# Side-chain replacements in a minibinder against a PUA domain

The target is the PUA domain of ribosomal RNA large subunit methyltransferase I from *Photobacterium profundum*.

Target sequence: TTSIYLVKGREKSLRRRHPWVFSRGIDRIEGNKPSMGETVEVYDNKGEWLARGAYSPQSQIRIRVWTFDKKEVINVDFFVK

Starting binder, 86 residues: MSIVEILKNSKGMSKKQREEVLKELEKKEKEEGNEDQKEVYSYLKEVVKKLGDENLYDEALMAFSQAESSGYPAVEWFRNFLLKNQ

In silico complex, binder last:
Amino acid sequence: TTSIYLVKGREKSLRRRHPWVFSRGIDRIEGNKPSMGETVEVYDNKGEWLARGAYSPQSQIRIRVWTFDKKEVINVDFFVK
Amino acid sequence: MSIVEILKNSKGMSKKQREEVLKELEKKEKEEGNEDQKEVYSYLKEVVKKLGDENLYDEALMAFSQAESSGYPAVEWFRNFLLKNQ
Repeated sequence: TTSIYLVKGREKSLRRRHPWVFSRGIDRIEGNKPSMGETVEVYDNKGEWLARGAYSPQSQIRIRVWTFDKKEVINVDFFVK
Repeated sequence: MSIVEILKNSKGMSKKQREEVLKELEKKEKEEGNEDQKEVYSYLKEVVKKLGDENLYDEALMAFSQAESSGYPAVEWFRNFLLKNQ
């Protein structure tokens, strides 16, 4: 599991349901080092869960959120695209 | 009309048109106070640059389509800007 914690204040966009997390908006990454396309968990700076999305290590848009509902899970053994 | 449809109707942008669009996006980025919106304008500039490269053109169209689904005000402004200058 990979957990992404946002810079304080950068959670506002996600709370408005905007789906992108920019590389400059990430404060720290905890857990496994994510590869291209891997699902990551996004939290505000205080640790409140915000979203789940796909990680893109070489993009300005580091994470593209695909759900704001914590209970929504896509069970996939492998995502290689 | 979506961004992709606007661009296909005009058969893409000429080099001059891209330069003008990039200049306006730079202006919007500079005047924007919200850091996420500034980064959206910055991203849109990079996608517009890709329109000028045959190898990246389809990637750019896909990026605009995804951006339009995002709901960011900067992307909606961009779509309206393109419509006005069509």

The target site combines a ring-rich, largely nonpolar patch (His18, Pro19, Trp20, Phe22, Ile61) with positively charged arginines (Arg10, Arg16, Arg24, Arg64). The binder meets it with helices 3 and 4 and the loop after helix 4.

All structures and binding effects here are computed, not measured, and may be mistaken. Each round starts from the best design so far, and a replacement carries forward only where stated.

## Round 1: Y72Q

The binder's loop residue Tyr72 rests against target His18, Pro19 and Trp20 and hydrogen-bonds to the Trp20 backbone. The predicted effect of Y72Q on binding is strongly unfavorable. The variant cannot be placed reliably on the target. Glutamine can form hydrogen bonds, but probably cannot replace the ring's packing.

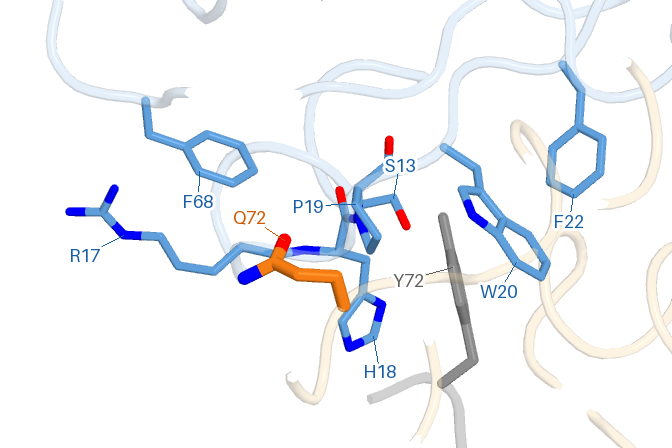
Y72Q laid onto the earlier pose, with the old side chain gray, the new one orange, and target residues including His18, Pro19 and Trp20 blue. In every panel, a dashed line is a polar contact in that particular model; the text goes by what most predictions agree on, which may be fewer bonds.

## Round 2: Y72W

Y72W puts a larger ring where tyrosine meets target His18, Pro19 and Trp20. This variant is expected to lose affinity. Its pose is also uncertain, but the result suggests that being aromatic is not enough.

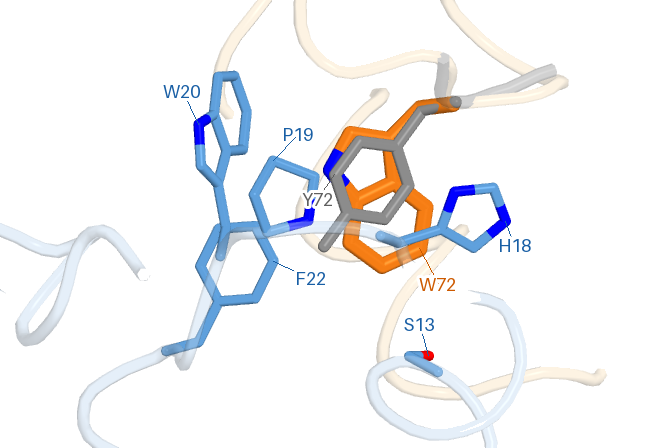
Y72W beside target His18, Pro19 and Trp20.

## Round 3: Y72T

Y72T trades the same tyrosine, with its bond to target Trp20, for a short, branched alcohol. The prediction is that binding weakens greatly. No dependable pose emerges; threonine probably holds its hydroxyl too close to the binder's backbone to substitute.

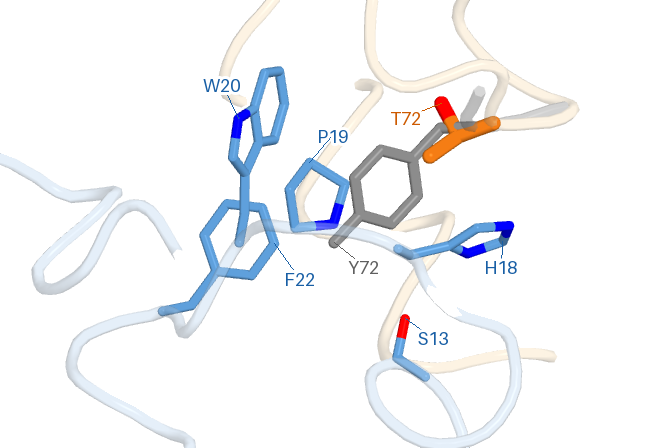
Y72T laid onto the earlier pose near target His18, Pro19 and Trp20.

## Round 4: Q66E

Gln66, on binder helix 4, only grazes target Trp20 and Arg64. Introducing Q66E raises predicted affinity, and it is kept. Glu66 packs against both and forms a salt bridge, a pairing of opposite charges, with Arg64. That apparently outweighs packing lost between binder Asp36 and target Ser13, and between binder Tyr72 and target Pro19.

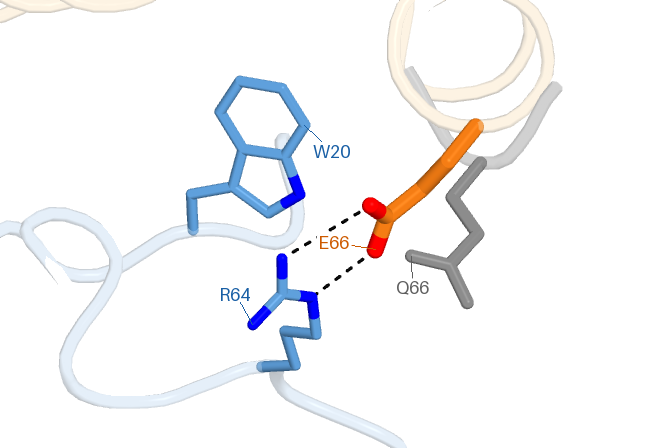
Q66E with target Trp20 and Arg64.

## Round 5: N34D

Asn34, in a binder loop, has no lasting target contact. N34D is predicted to make the binder more potent, and carries forward. Asp34 just brushes target Arg16, while the packing lost in round 4 returns and binder Asp36 loses a hydrogen bond to target Ser13. Longer-range attraction to the positive site may explain the gain.

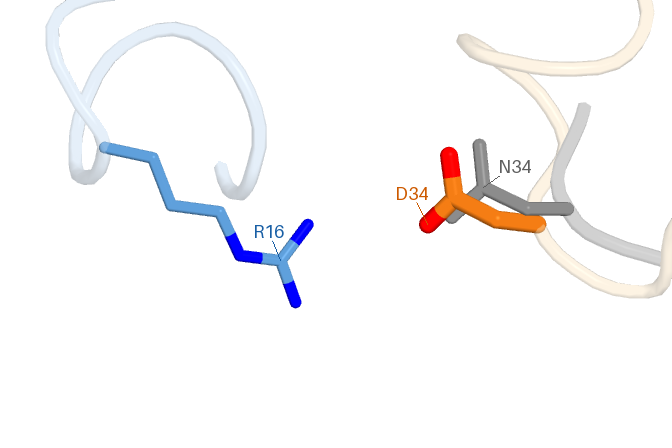
N34D with target Arg16.

## Round 6: A67L

Ala67, on binder helix 4, sits against target Trp20. The computed effect of A67L on binding is very unfavorable. Leucine still touches Trp20, but binder Tyr72 loses contact with target Pro19. The extra bulk probably disturbs a close fit.

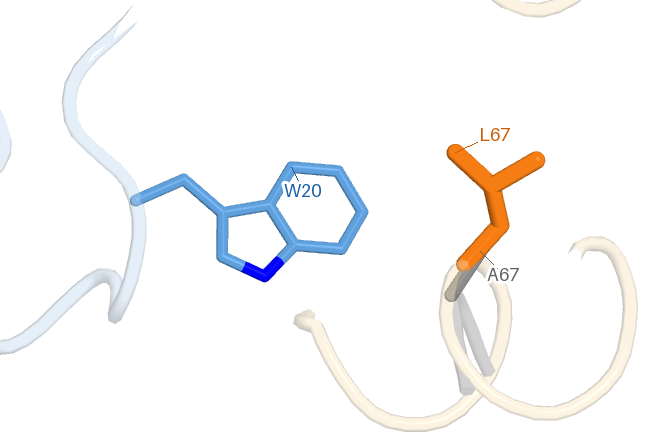
A67L with target Trp20.

## Round 7: E66Q

E66Q restores glutamine where Glu66 touches target Trp20 and pairs with Arg64. The variant is expected to lose affinity. The salt bridge disappears and both contacts become marginal. Because the two side chains are nearly the same size, charge is the likely difference.

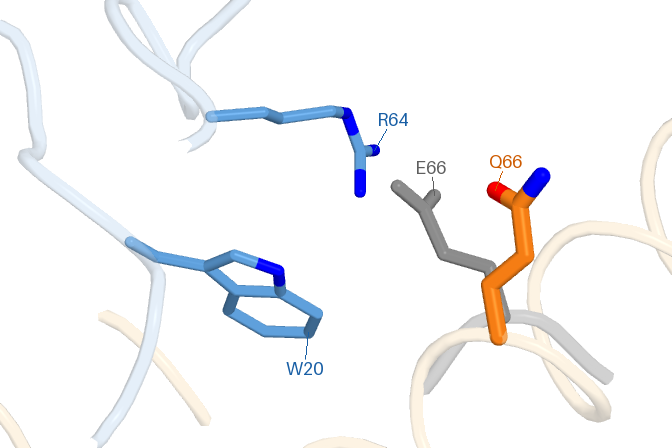
E66Q with target Trp20 and Arg64.

## Round 8: Y72S

Y72S removes the binder ring that spans target His18, Pro19 and Trp20. Binding is predicted to weaken sharply. Serine reaches only His18, and binder Glu39 loses a salt bridge to target Arg24. A hydroxyl seems of little use without the ring to position it.

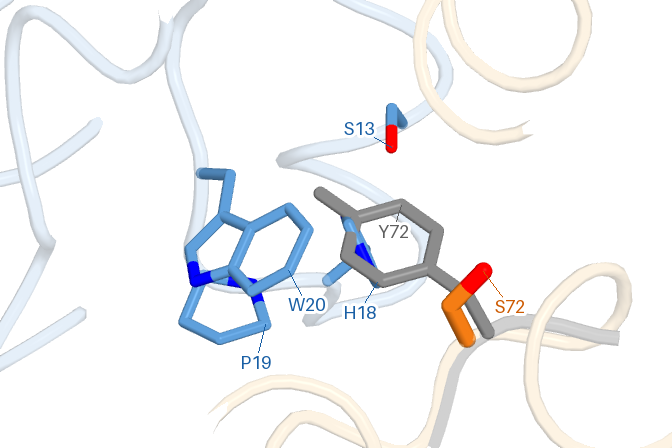
Y72S with target His18, Pro19 and Trp20.

## Round 9: D36A

Asp36, on binder helix 3, forms a salt bridge with target Arg10 and leans on Ser13. Introducing D36A lowers modelled affinity. Alanine merely skims target Ser13 and Phe22. Binder Tyr43 gains contact with Phe22, apparently too little to repay the lost charge pair.

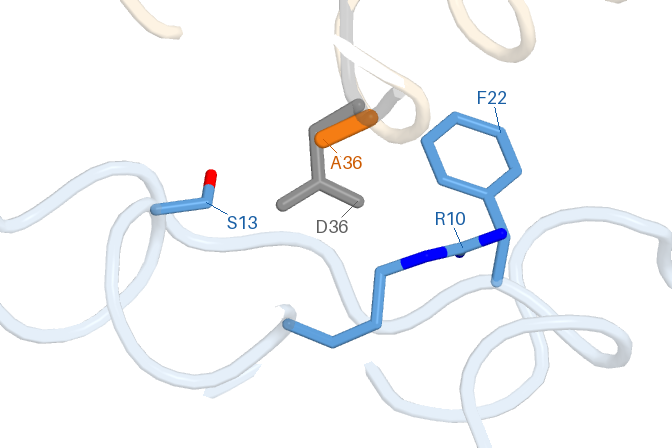
D36A with target Arg10, Ser13 and Phe22.

## Round 10: E46D

Glu46, on binder helix 3, hardly reaches target Gln60. E46D is predicted to leave the binder about equally potent, and is not kept. Aspartate is similarly peripheral, and a new backbone hydrogen bond between binder Gly71 and target His18 brings no evident benefit.

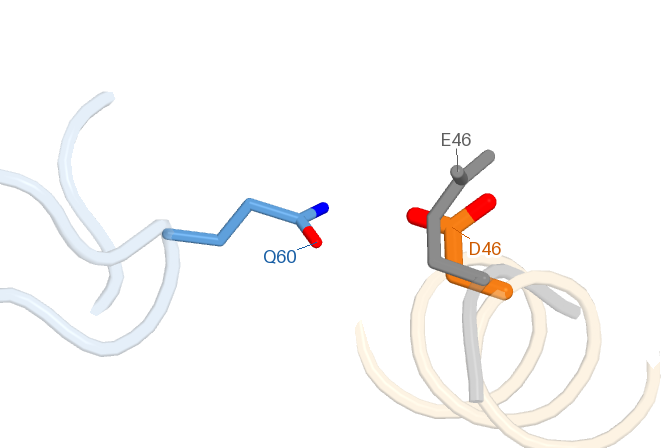
E46D with target Gln60.

## Round 11: E66K

E66K reverses the binder charge that lies against target Trp20 and Arg64. Its predicted effect on binding is unfavorable. Lysine makes only faint contact with either. Since neutral glutamine also falls short, the missing salt bridge may explain this without invoking repulsion.

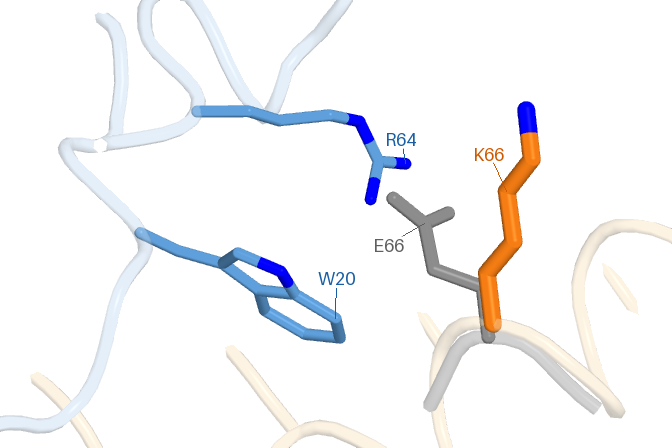
E66K with target Trp20 and Arg64.

## Round 12: Y43A

Tyr43, on binder helix 3, lies against target Trp20 and Ile61. The Y43A variant is expected to lose much affinity. The binder shifts, letting alanine touch both residues and Phe22. Hydrogen bonds form to target Ser59 and Gln60, but binder Glu35 and Asp36 let go of target Arg10. The tyrosine's bulk probably helps seat the helix.

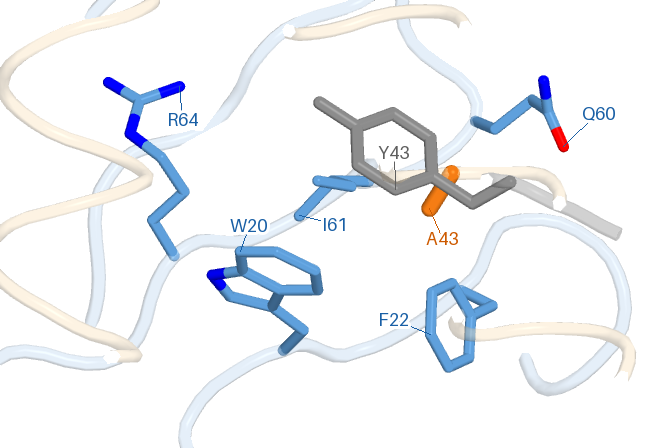
Y43A with target Trp20, Phe22, Gln60 and Ile61.

## Round 13: E39D

Glu39, on binder helix 3, forms salt bridges with target Arg10 and Arg24 and packs against Phe22 and Arg24. The prediction is that E39D strengthens binding greatly, and it is kept. Aspartate preserves these contacts, while binder Glu35 gains a salt bridge to Arg24. One carbon shorter, aspartate may fit more snugly and give up less flexibility on binding.

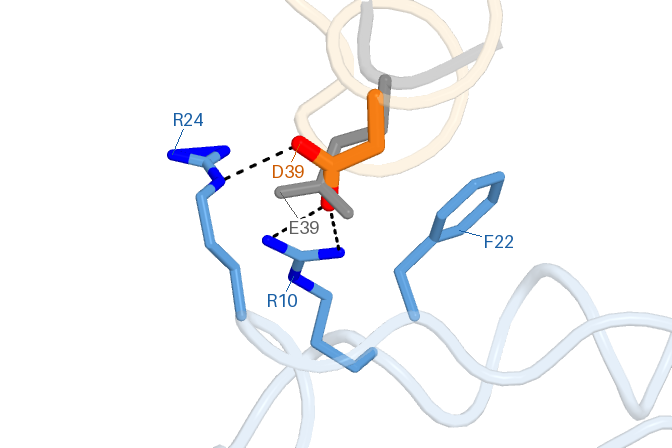
E39D with target Arg10, Phe22 and Arg24.

## Round 14: D36Y

D36Y puts a ring where Asp36 pairs with target Arg10 and touches Ser13. Introducing it lowers predicted affinity steeply. Tyrosine contacts target Lys12, Ser13 and Arg16, hydrogen-bonding to the last, but cannot keep the salt bridge. Binder Asp34 pairs with Lys12, and binder Glu35 switches from target Arg24 to Arg10. The new contacts seem a poor trade for the earlier charge network.

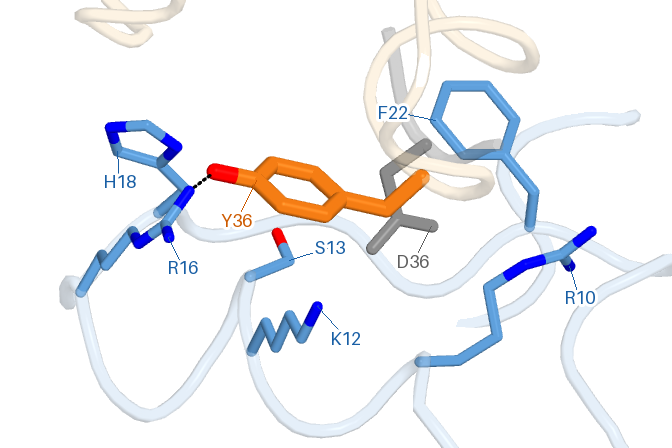
D36Y with target Arg10, Lys12, Ser13 and Arg16.

## Round 15: V40W

Val40, on binder helix 3, touches target Phe22. V40W should, by prediction, leave potency about the same, and is not kept. Tryptophan reaches target Trp20, Phe22 and Ile61, and backbone hydrogen bonds appear elsewhere, but binder Tyr43 and Ala67 lose Trp20. Gains and losses plausibly cancel.

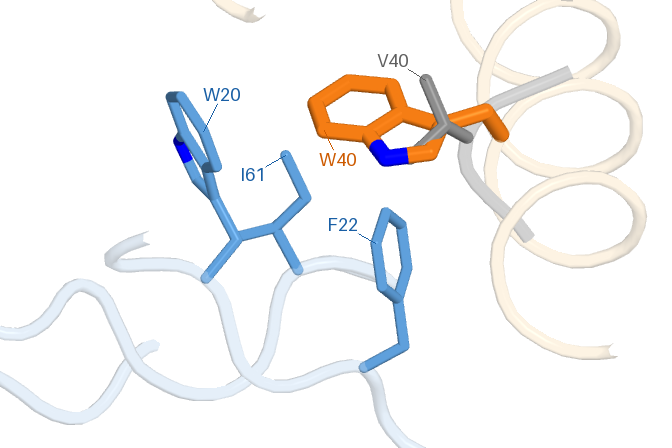
V40W with target Trp20, Phe22 and Ile61.

## Round 16: D39Q

Binder Asp39 bridges target Arg10 and Arg24 beside Phe22. The computed effect of D39Q on binding is strongly unfavorable. Glutamine keeps the packing and hydrogen-bonds to Arg10, but forms neither salt bridge. Lost charge and added length probably both matter.

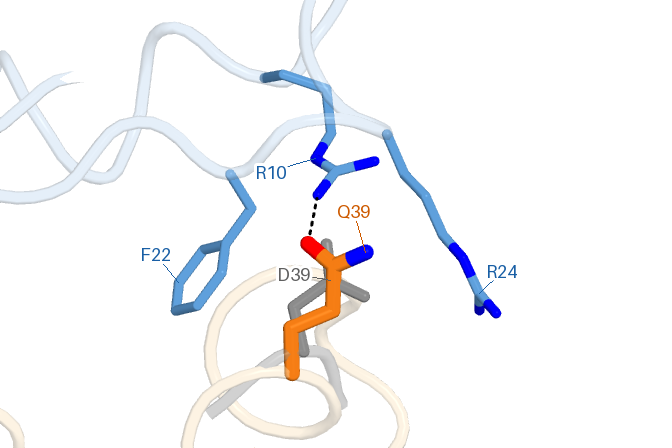
D39Q with target Arg10, Phe22 and Arg24.

## Round 17: D39I

D39I places a branched hydrocarbon where Asp39 pairs with target Arg10 and Arg24. The variant is expected to lose a great deal of affinity. Its pose is too uncertain to interpret, though isoleucine offers the arginines neither charge nor side-chain hydrogen bonds.

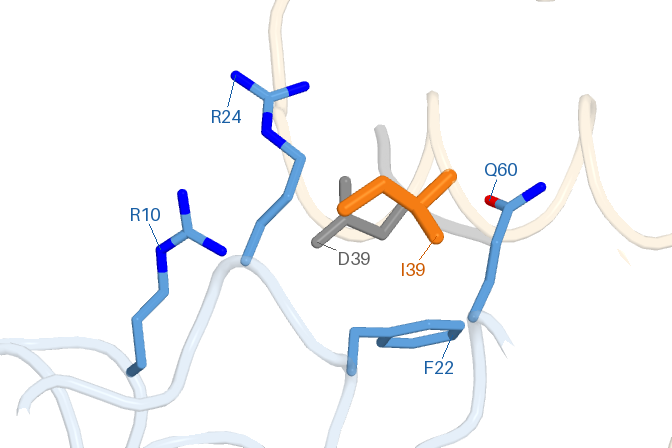
D39I with target Arg10, Phe22 and Arg24.

## Round 18: E46H

E46H swaps the binder acid that grazes target Gln60 for histidine. Binding is predicted to stay about the same, and Glu46 remains. Histidine also scarcely meets Gln60, suggesting that this position contributes little.

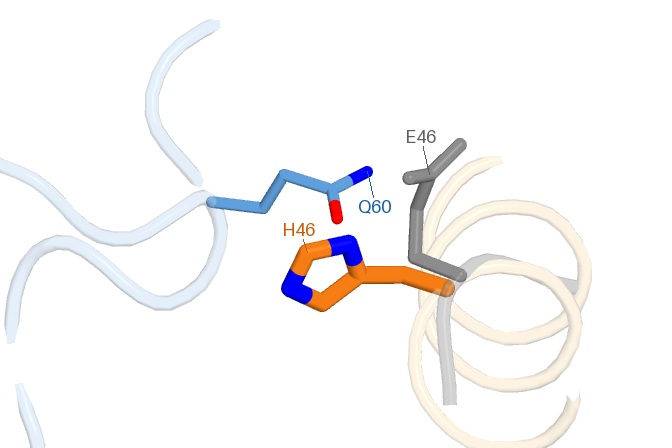
E46H with target Gln60.

## Round 19: Y72R

Y72R puts a flexible, positive side chain where tyrosine covers target His18, Pro19 and Trp20. Introducing it greatly lowers modelled affinity. Arginine touches His18 and Trp20 but misses Pro19 and the backbone hydrogen bond; binder Ser70 also loses Pro19. Reach alone apparently cannot replace tyrosine's shape.

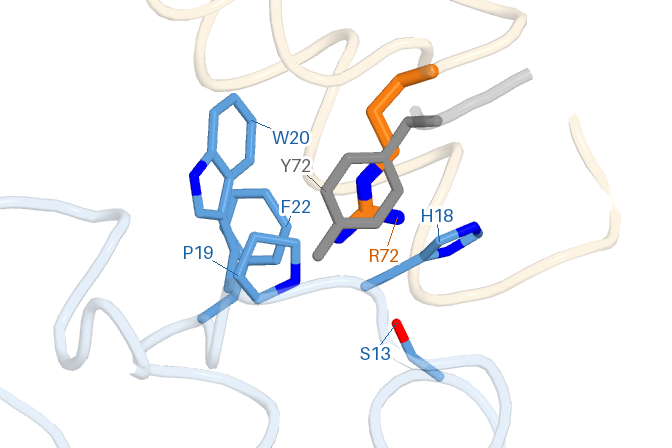
Y72R with target His18, Pro19 and Trp20.

## The best design: N34D+E39D+Q66E

The best design of the series is predicted to bind far better than the start.

Final sequence: MSIVEILKNSKGMSKKQREEVLKELEKKEKEEGDEDQKDVYSYLKEVVKKLGDENLYDEALMAFSEAESSGYPAVEWFRNFLLKNQ

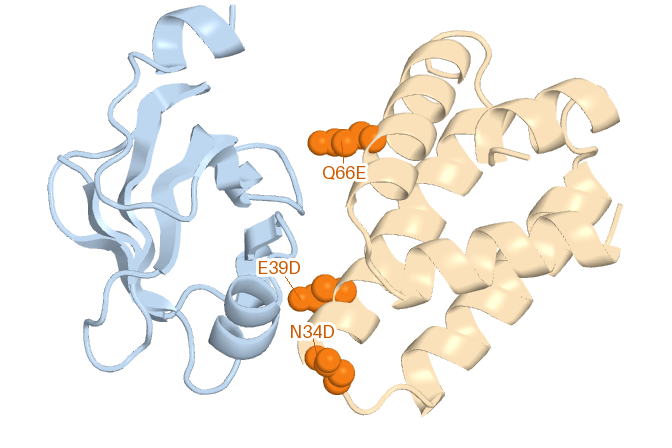
The final complex, with the target pale blue, the binder pale orange and the N34D+E39D+Q66E side chains as orange spheres.

## What this target wants from a binder

The predictions favor acids facing the target's arginines: a short aspartate at binder position 39 for Arg10 and Arg24, aspartate at 36 for Arg10, and glutamate at 66 for Arg64. Binder Asp34 helps despite little direct contact. Binder Glu35 joins the network, though it is never varied.

Around target Trp20, they favor tyrosine at binder position 72 for its ring and hydrogen bond, tyrosine over alanine at 43, and small alanine over leucine at 67. Binder positions 40 and 46 tolerate the replacements tried, without gain.

They argue against removing the paired charges, replacing either tyrosine or crowding position 67, even when a variant picks up new contacts elsewhere.